The target is a DUF4625 domain-containing protein from Carboxylicivirga, or possibly one domain of it: MNKKIYRTTLYLIMVVGLLSGSCSKDEPGDSMAPTAVFTSPLTETVYQRGQSIIVNASFEDDNELSHVEVSIEEAQVLKGWNTPWETSEVIELSGKSQNLSAYELFGEAIPMDIKSGVYNLEFMVVDKQFNFANYNMVLTIE

The starting design is a 75-residue helical minibinder: QQEQQLIQQLKQLLQQNPGLDPIYIAYLFYYYRRKAKNKEVKDEIFEMMKELMRSDPEIKKGYEEFLEELRKARQ

This is the structural model for those sequences.
Amino acid sequence: MNKKIYRTTLYLIMVVGLLSGSCSKDEPGDSMAPTAVFTSPLTETVYQRGQSIIVNASFEDDNELSHVEVSIEEAQVLKGWNTPWETSEVIELSGKSQNLSAYELFGEAIPMDIKSGVYNLEFMVVDKQFNFANYNMVLTIE
Amino acid sequence: QQEQQLIQQLKQLLQQNPGLDPIYIAYLFYYYRRKAKNKEVKDEIFEMMKELMRSDPEIKKGYEEFLEELRKARQ
Repeated sequence: MNKKIYRTTLYLIMVVGLLSGSCSKDEPGDSMAPTAVFTSPLTETVYQRGQSIIVNASFEDDNELSHVEVSIEEAQVLKGWNTPWETSEVIELSGKSQNLSAYELFGEAIPMDIKSGVYNLEFMVVDKQFNFANYNMVLTIE
Repeated sequence: QQEQQLIQQLKQLLQQNPGLDPIYIAYLFYYYRRKAKNKEVKDEIFEMMKELMRSDPEIKKGYEEFLEELRKARQ
């Protein structure tokens, strides 16, 4: 009989709740959060439906990169018949340094049938020790 | 602070569902992190996941499986 009931998750949540301070004890051998530099997309870029969001960026970490999680969602509700665009992607990274060059985000052009408006595009860059950094772009899609 | 309620909701869901498959735990953390708009709340949610993964290899494995599922969805 496989009982997948783990109390470790509940125990750790309770302990973290009580001690909720910084993770000050993880510095021995700890590495810095990864960093990213974007040439595109930049915040406040305006796109048309049917265009592709093309990523040009470089990622670095003192130790080893793991991945970047990317998501887009509506920032401000607008009137319209169309559904807001909401999608996400995980892009694997490796080594201490990696570039994305002319990378078509989400593997597709902006769908023609989505709601126009203001969107938040978020990148979370994560290293192999789960240190992370977030980057947000506010985009307009017409 | 209204978005601190998201963290409390997530903690309560985990407490009430101790038998959740680790991949679903990863999904819950991902969902709540995307739902939060405040950067400090988003970061706190991922810090909680990070601490769980460091302490429980099955949670780390579930997160890795979740990431693979997200990657496959692009194909």

The site lies mainly on the target's β-strands, where a hydrophobic patch of Met124, Val126, Phe130 and Phe132 adjoins an acidic stretch that includes Glu69, Glu73 and Glu86. The binder's second, third and fourth helices cover this surface, while one of its loops reaches the target's N-terminal helix. All structures and outcomes here are computational predictions, not measurements.

## Variant 1

Binder lysine 37 changes to arginine, lysine 50 to tyrosine and glutamate 68 to aspartate. Lys37 forms a salt bridge with target Glu73, Lys50 contacts target Phe130 and Asn131, and Glu68 lies near the like-charged target Glu92. The combination is predicted to be deleterious. No reliable pose emerges, so the cause cannot be located.

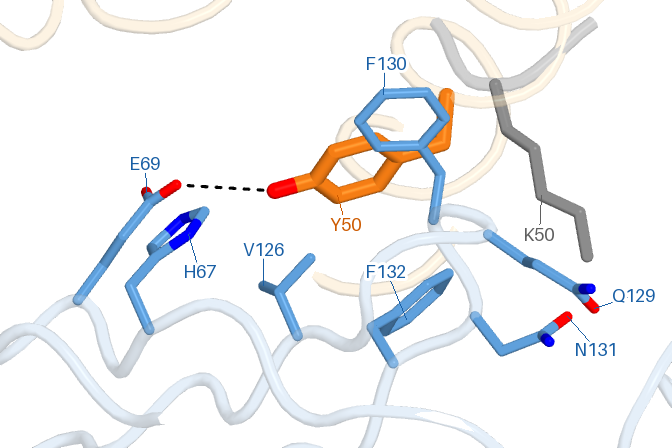
Lysine 50 to tyrosine near target Phe130, Asn131 and Phe132, with the old side chain gray, the new one orange and target residues blue. Here and below, any dashes link polar atoms that lie close in one sampled model; the text counts only contacts that most of the models share.

## Variant 2

Isoleucine 25, in the second helix and without lasting target contact, becomes leucine. The prediction is neutral. The pose shifts, but leucine also stays clear of the target, which probably explains the tolerance.

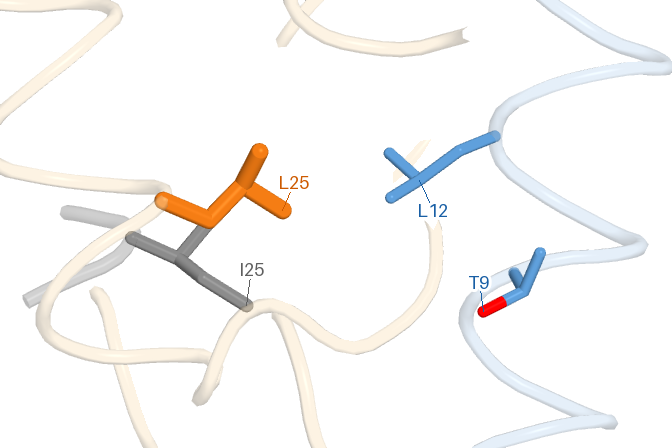
Isoleucine 25 to leucine, with target Thr9 and Leu12.

## Variant 3

Leucine 14 becomes glutamine, serine 55 asparagine and arginine 74 histidine. Leu14 grazes target Leu10, Ser55 has no stable partner, and Arg74 rests against target Glu89. Together they are predicted to be neutral. His74 adds a hydrogen bond to the backbone of target Ser88, but binder Tyr63 loses target His67 as the pose shifts, so gain and loss may cancel.

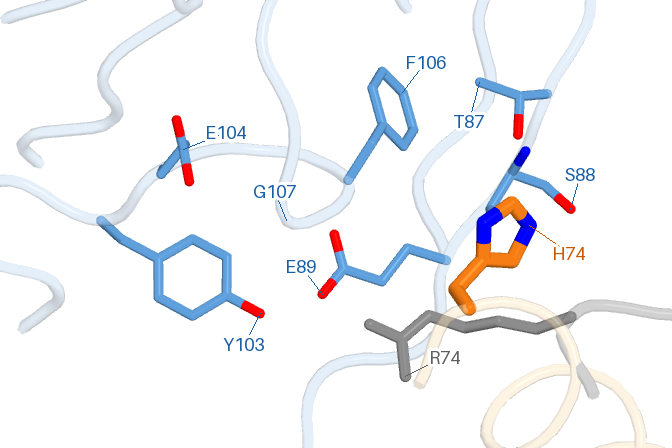
Arginine 74 to histidine beside target Ser88 and Glu89.

## Variant 4

Aspartate 43, which lies against target Phe132 and hydrogen-bonds to Asn134, changes to asparagine. This is predicted to make no appreciable difference. The amide preserves both interactions, suggesting that the charge is dispensable.

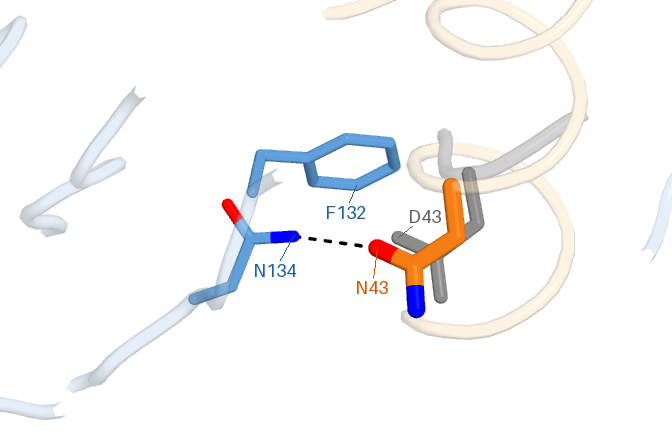
Aspartate 43 to asparagine, with target Phe132 and Asn134.

## Variant 5

Leucine 14, only brushing target Leu10 from the first helix, changes to methionine. Again the predicted effect is neutral. Methionine finds no lasting partner in the shifted pose, consistent with a peripheral position at this stage.

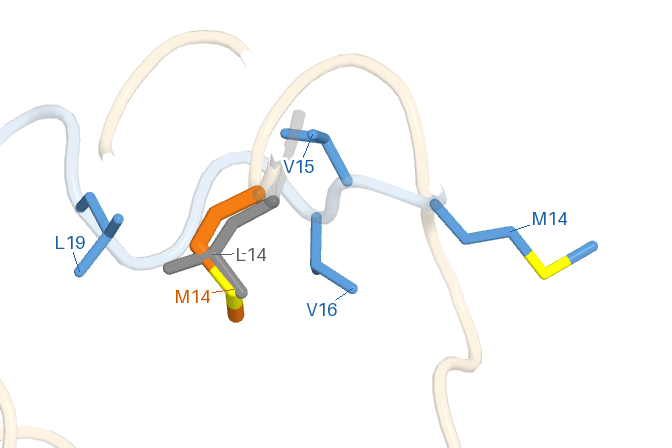
Leucine 14 to methionine near target Met14 and Val15, with the old binder superposed on the new pose.

## Variant 6

Lysine 35, a second-helix residue with no persistent target contact, becomes alanine. The substitution is predicted to be beneficial and is carried forward. Ala35 makes no contact either, although binder Arg71 now meets target Val90. The contacts offer little explanation, but alanine's preference for helices may steady the fold.

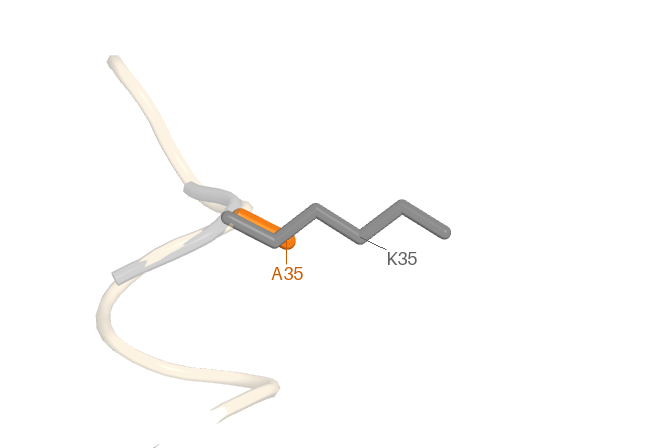
Lysine 35 to alanine, with no target residue near enough to draw.

## Variant 7

In the third helix, lysine 39, also without a stable partner, changes to glutamine. This is predicted to be strongly beneficial and gives the best design so far. Gln39 hydrogen-bonds to target Glu122 and Asn136 and lies against Asn134. A shorter side chain that both donates and accepts hydrogen bonds plausibly suits this polar cluster better than a long, flexible cation.

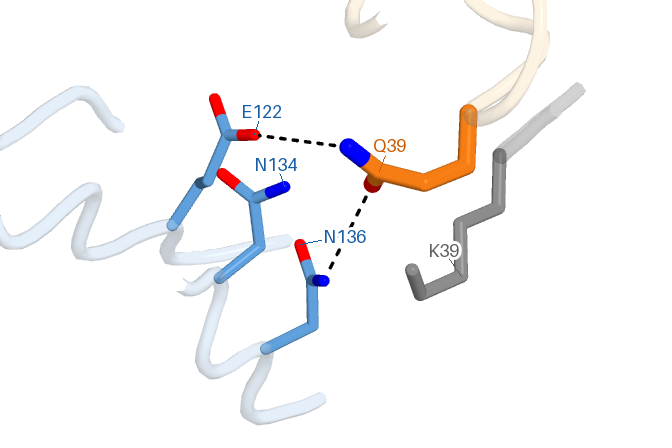
Lysine 39 to glutamine among target Glu122, Asn134 and Asn136.

## Variant 8

Phenylalanine 46, seated on target Met124, Val126 and Phe132, becomes methionine. A strongly deleterious effect is predicted. Met46 no longer reaches Val126, and binder Arg33 and Arg34 lose hydrogen bonds to target Asn134 and Ser88, respectively. The broad, rigid ring probably fills the patch in a way that a thin hydrophobic chain cannot.

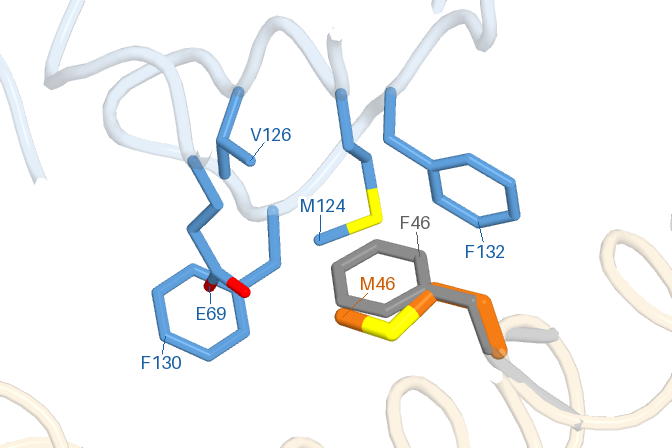
Phenylalanine 46 to methionine over target Met124, Val126 and Phe132.

## Variant 9

Tyrosines 30 and 63 both change to tryptophan, and lysine 42 to leucine. On the target, Tyr30 hydrogen-bonds to Ser88, Tyr63 does so to His67 and Glu69, and Lys42 pairs with Glu122. The set is predicted to be strongly deleterious. No dependable pose remains. Lost hydroxyls, added bulk and the missing charge could each contribute.

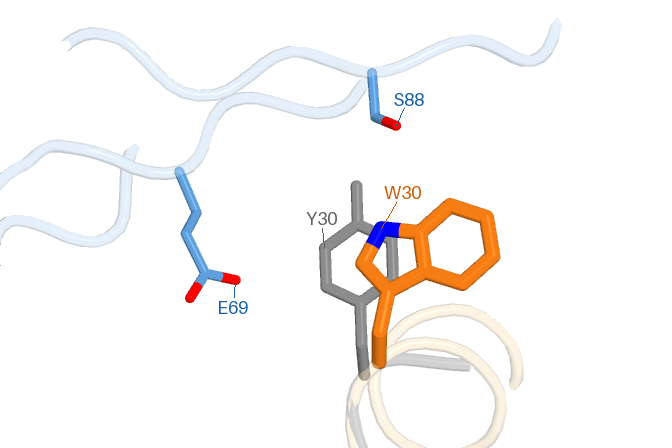
Tyrosine 30 to tryptophan near target Glu69 and Ser88, with the variant superposed on the earlier pose.

## Variant 10

Arginine 34 becomes asparagine, methionine 53 alanine and isoleucine 59 valine. Arg34 engages target Glu86 and Ser88, while Met53 and Ile59 lean on target Phe130 and Tyr11, respectively. The predicted outcome is deleterious. The binder adopts a different pose in which all these contacts are gone and Asn34 merely skims target Lys25. The shorter side chains may collectively lack the reach to hold the original arrangement.

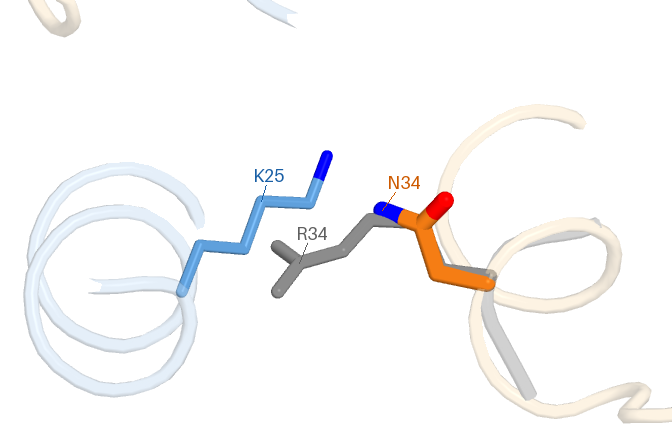
Arginine 34 to asparagine near target Lys25, with the old binder superposed on the new pose.

## Variant 11

Lysine 11 changes to arginine, arginine 34 to tryptophan and lysine 42 to glutamate. Lys11 touches target Leu12, while Arg34 and Lys42 form salt bridges with target Glu86 and Glu122, respectively. This combination is predicted to be strongly deleterious, and it yields no credible pose. Removing cations and adding an acid beside an acidic surface is a plausible cause, though no substitution is isolated.

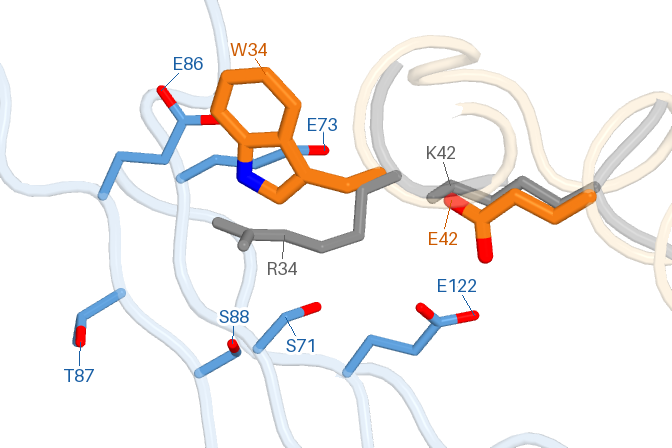
Arginine 34 to tryptophan and lysine 42 to glutamate near target Glu73, Glu86 and Glu122, superposed on the earlier pose.

## Variant 12

Lysine 11 becomes glycine, while glutamate 51 and arginine 74 both become glutamine. Lys11 and Glu51 contact Leu12 and Leu18, respectively, on the target helix, and Arg74 only grazes target Glu89, Phe106 and Gly107. The prediction is beneficial, so all three are kept. Gln74 hydrogen-bonds to the backbone of target Val90, and binder Met48 settles against target Met14 and Leu18. Gly11 and Gln51 make little or no contact. Either the new bond or the repacking along the target helix could account for the gain.

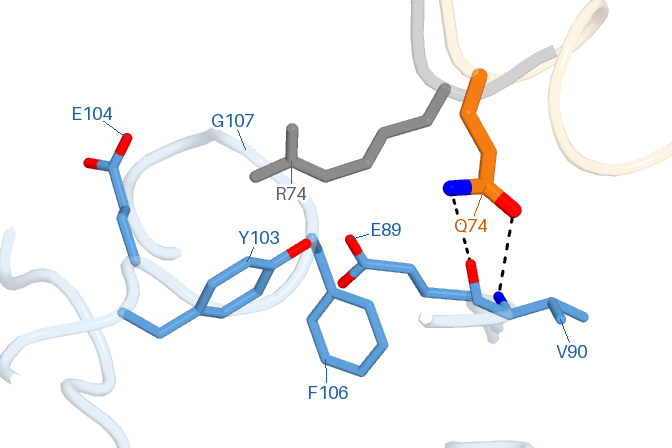
Arginine 74 to glutamine beside target Glu89 and Val90.

## Variant 13

Methionine 48, now against target Met14 and Leu18, changes to glutamine. The substitution is predicted to be neutral. Gln48 retains Leu18, while binder Leu14 picks up target Met14, perhaps compensating for the lost contact.

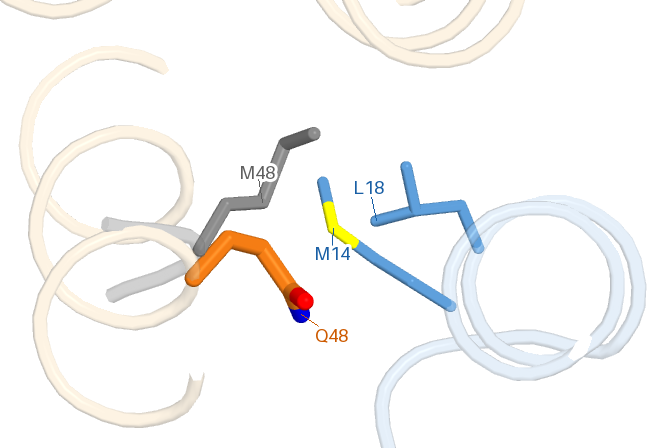
Methionine 48 to glutamine, with target Met14 and Leu18.

## Variant 14

Tyrosine 24 becomes aspartate, glutamate 47 serine and lysine 60 alanine. Tyr24 has no lasting partner, Glu47 brushes target Phe132, and Lys60 lies against target Phe130. Jointly they are predicted to be beneficial, making this the best design so far. Contacts at these positions are essentially unchanged and do not explain the gain, although Ala60 shows that a methyl group can reach Phe130.

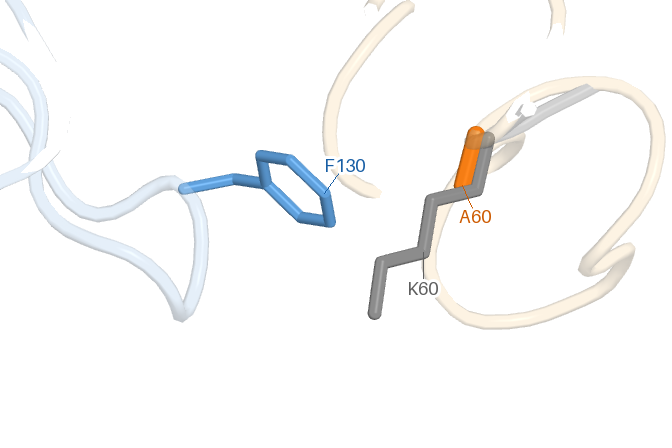
Lysine 60 to alanine against target Phe130.

## Variant 15

Aspartate 21 changes to proline, lysine 42 to arginine and methionine 48 to glutamine. Asp21 sits in a loop without stable target contact, Lys42 now only skirts target Glu73 and Glu122, and Met48 covers target Met14 and Leu18. A deleterious effect is predicted. Arg42 forms salt bridges with both glutamates, but the pose shifts and contacts with Arg7, Tyr11, Met14 and Val15 of the target helix are lost, which may outweigh the new pairing.

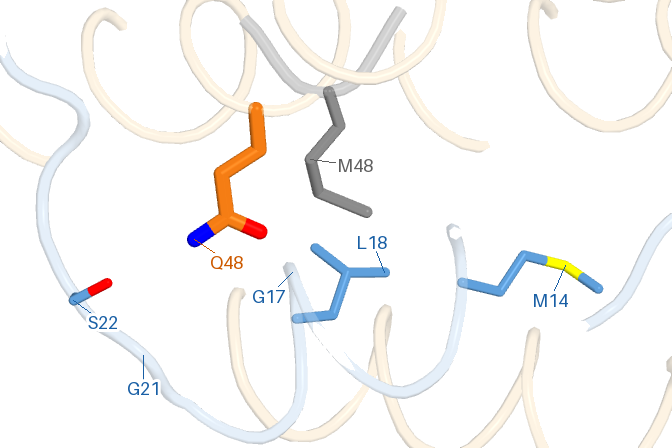
Methionine 48 to glutamine near target Met14 and Leu18.

## Variant 16

Lysine 42, at the fringe of target Glu73 and Glu122, changes to arginine alone. This too is predicted to be deleterious. The same salt bridges form, while binder Arg33 gains target Glu69 but loses its hydrogen bond to Asn134, and binder Gln15 leaves target Val15. The larger guanidinium group may disturb an already well-arranged polar network.

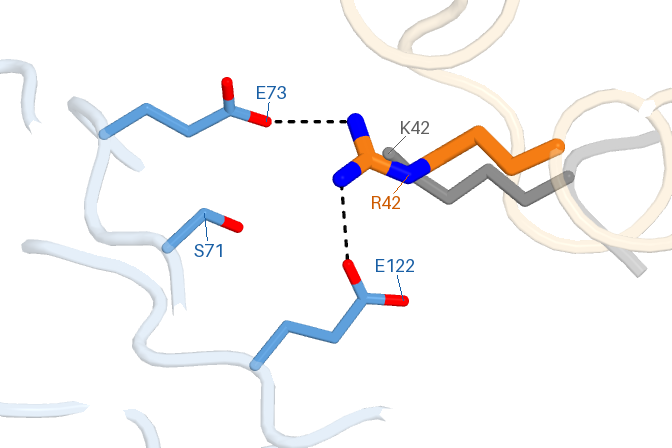
Lysine 42 to arginine between target Glu73 and Glu122.

## Variant 17

Leucine 14 becomes methionine, proline 18 alanine and leucine 70 threonine. Leu14 now rests on target Tyr11, Pro18 lightly touches the same target helix, and Leu70 meets target Val90. The three are predicted to be deleterious together. Met14 loses Tyr11, Ala18 skims less of the helix, and Thr70 keeps Val90 with a smaller, more polar side chain. Weaker hydrophobic packing is a reasonable inference, but its source is unresolved.

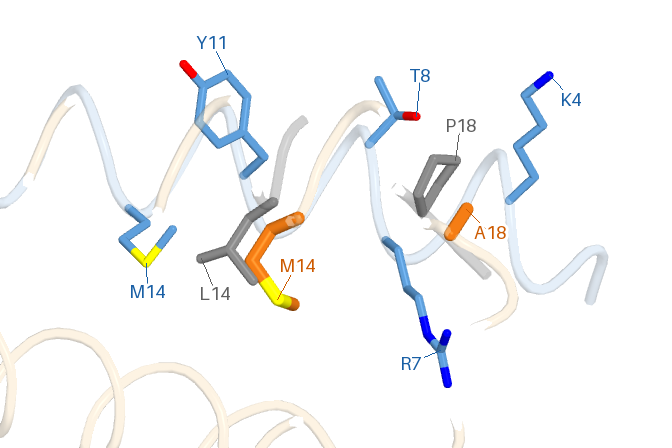
Proline 18 to alanine and leucine 14 to methionine near target Arg7 and Tyr11.

## Variant 18

Serine 55, which contacts target Leu10 and hydrogen-bonds through its backbone to Tyr6, changes to alanine. The predicted effect is neutral. Both interactions persist, presumably because neither needs the hydroxyl.

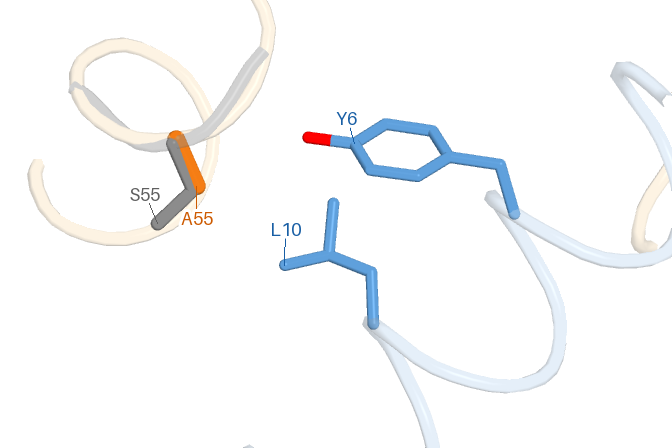
Serine 55 to alanine, with target Tyr6 and Leu10.

The best design overall is variant 14, which accumulates the substitutions of variants 6, 7, 12 and 14 and is predicted to bind far better than the start: QQEQQLIQQLGQLLQQNPGLDPIDIAYLFYYYRRAAKNQEVKDEIFSMMKQLMRSDPEIAKGYEEFLEELRKAQQ

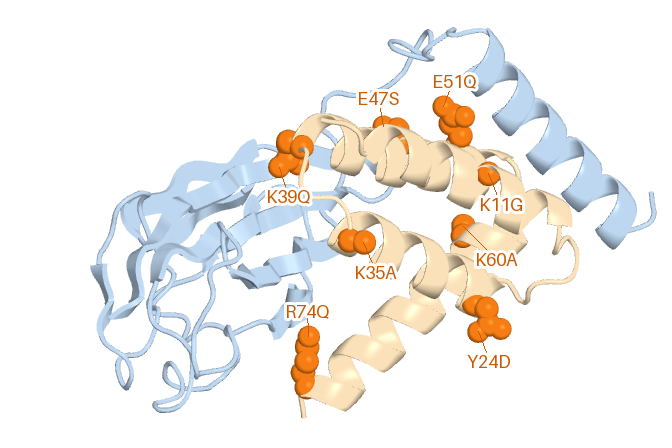
The final complex, with the target pale blue, the binder pale orange and side chains that differ from the start as orange spheres.

For this target, the predictions most clearly favor phenylalanine at binder position 46, over target Met124, Val126 and Phe132, and glutamine at 39, facing target Glu122, Asn134 and Asn136. Binder position 43 accepts either aspartate or asparagine as a hydrogen-bond partner for Asn134. Evidence from combined substitutions, which is less direct, supports keeping binder Tyr30 and Tyr63 for their hydroxyls, Arg34 opposite target Glu86, and hydrophobic residues such as Leu14, Met53 and Leu70 against target Tyr11, Phe130 and Val90, respectively. Small or uncharged residues appear to suit the margins, as with binder Ala35, Ala60 and Gln74.

The predictions disfavor trading the ring at position 46 for a flexible chain, and altering several established contacts at once. They also favor lysine over arginine at position 42, so even on this acidic surface an added salt bridge need not make a better design.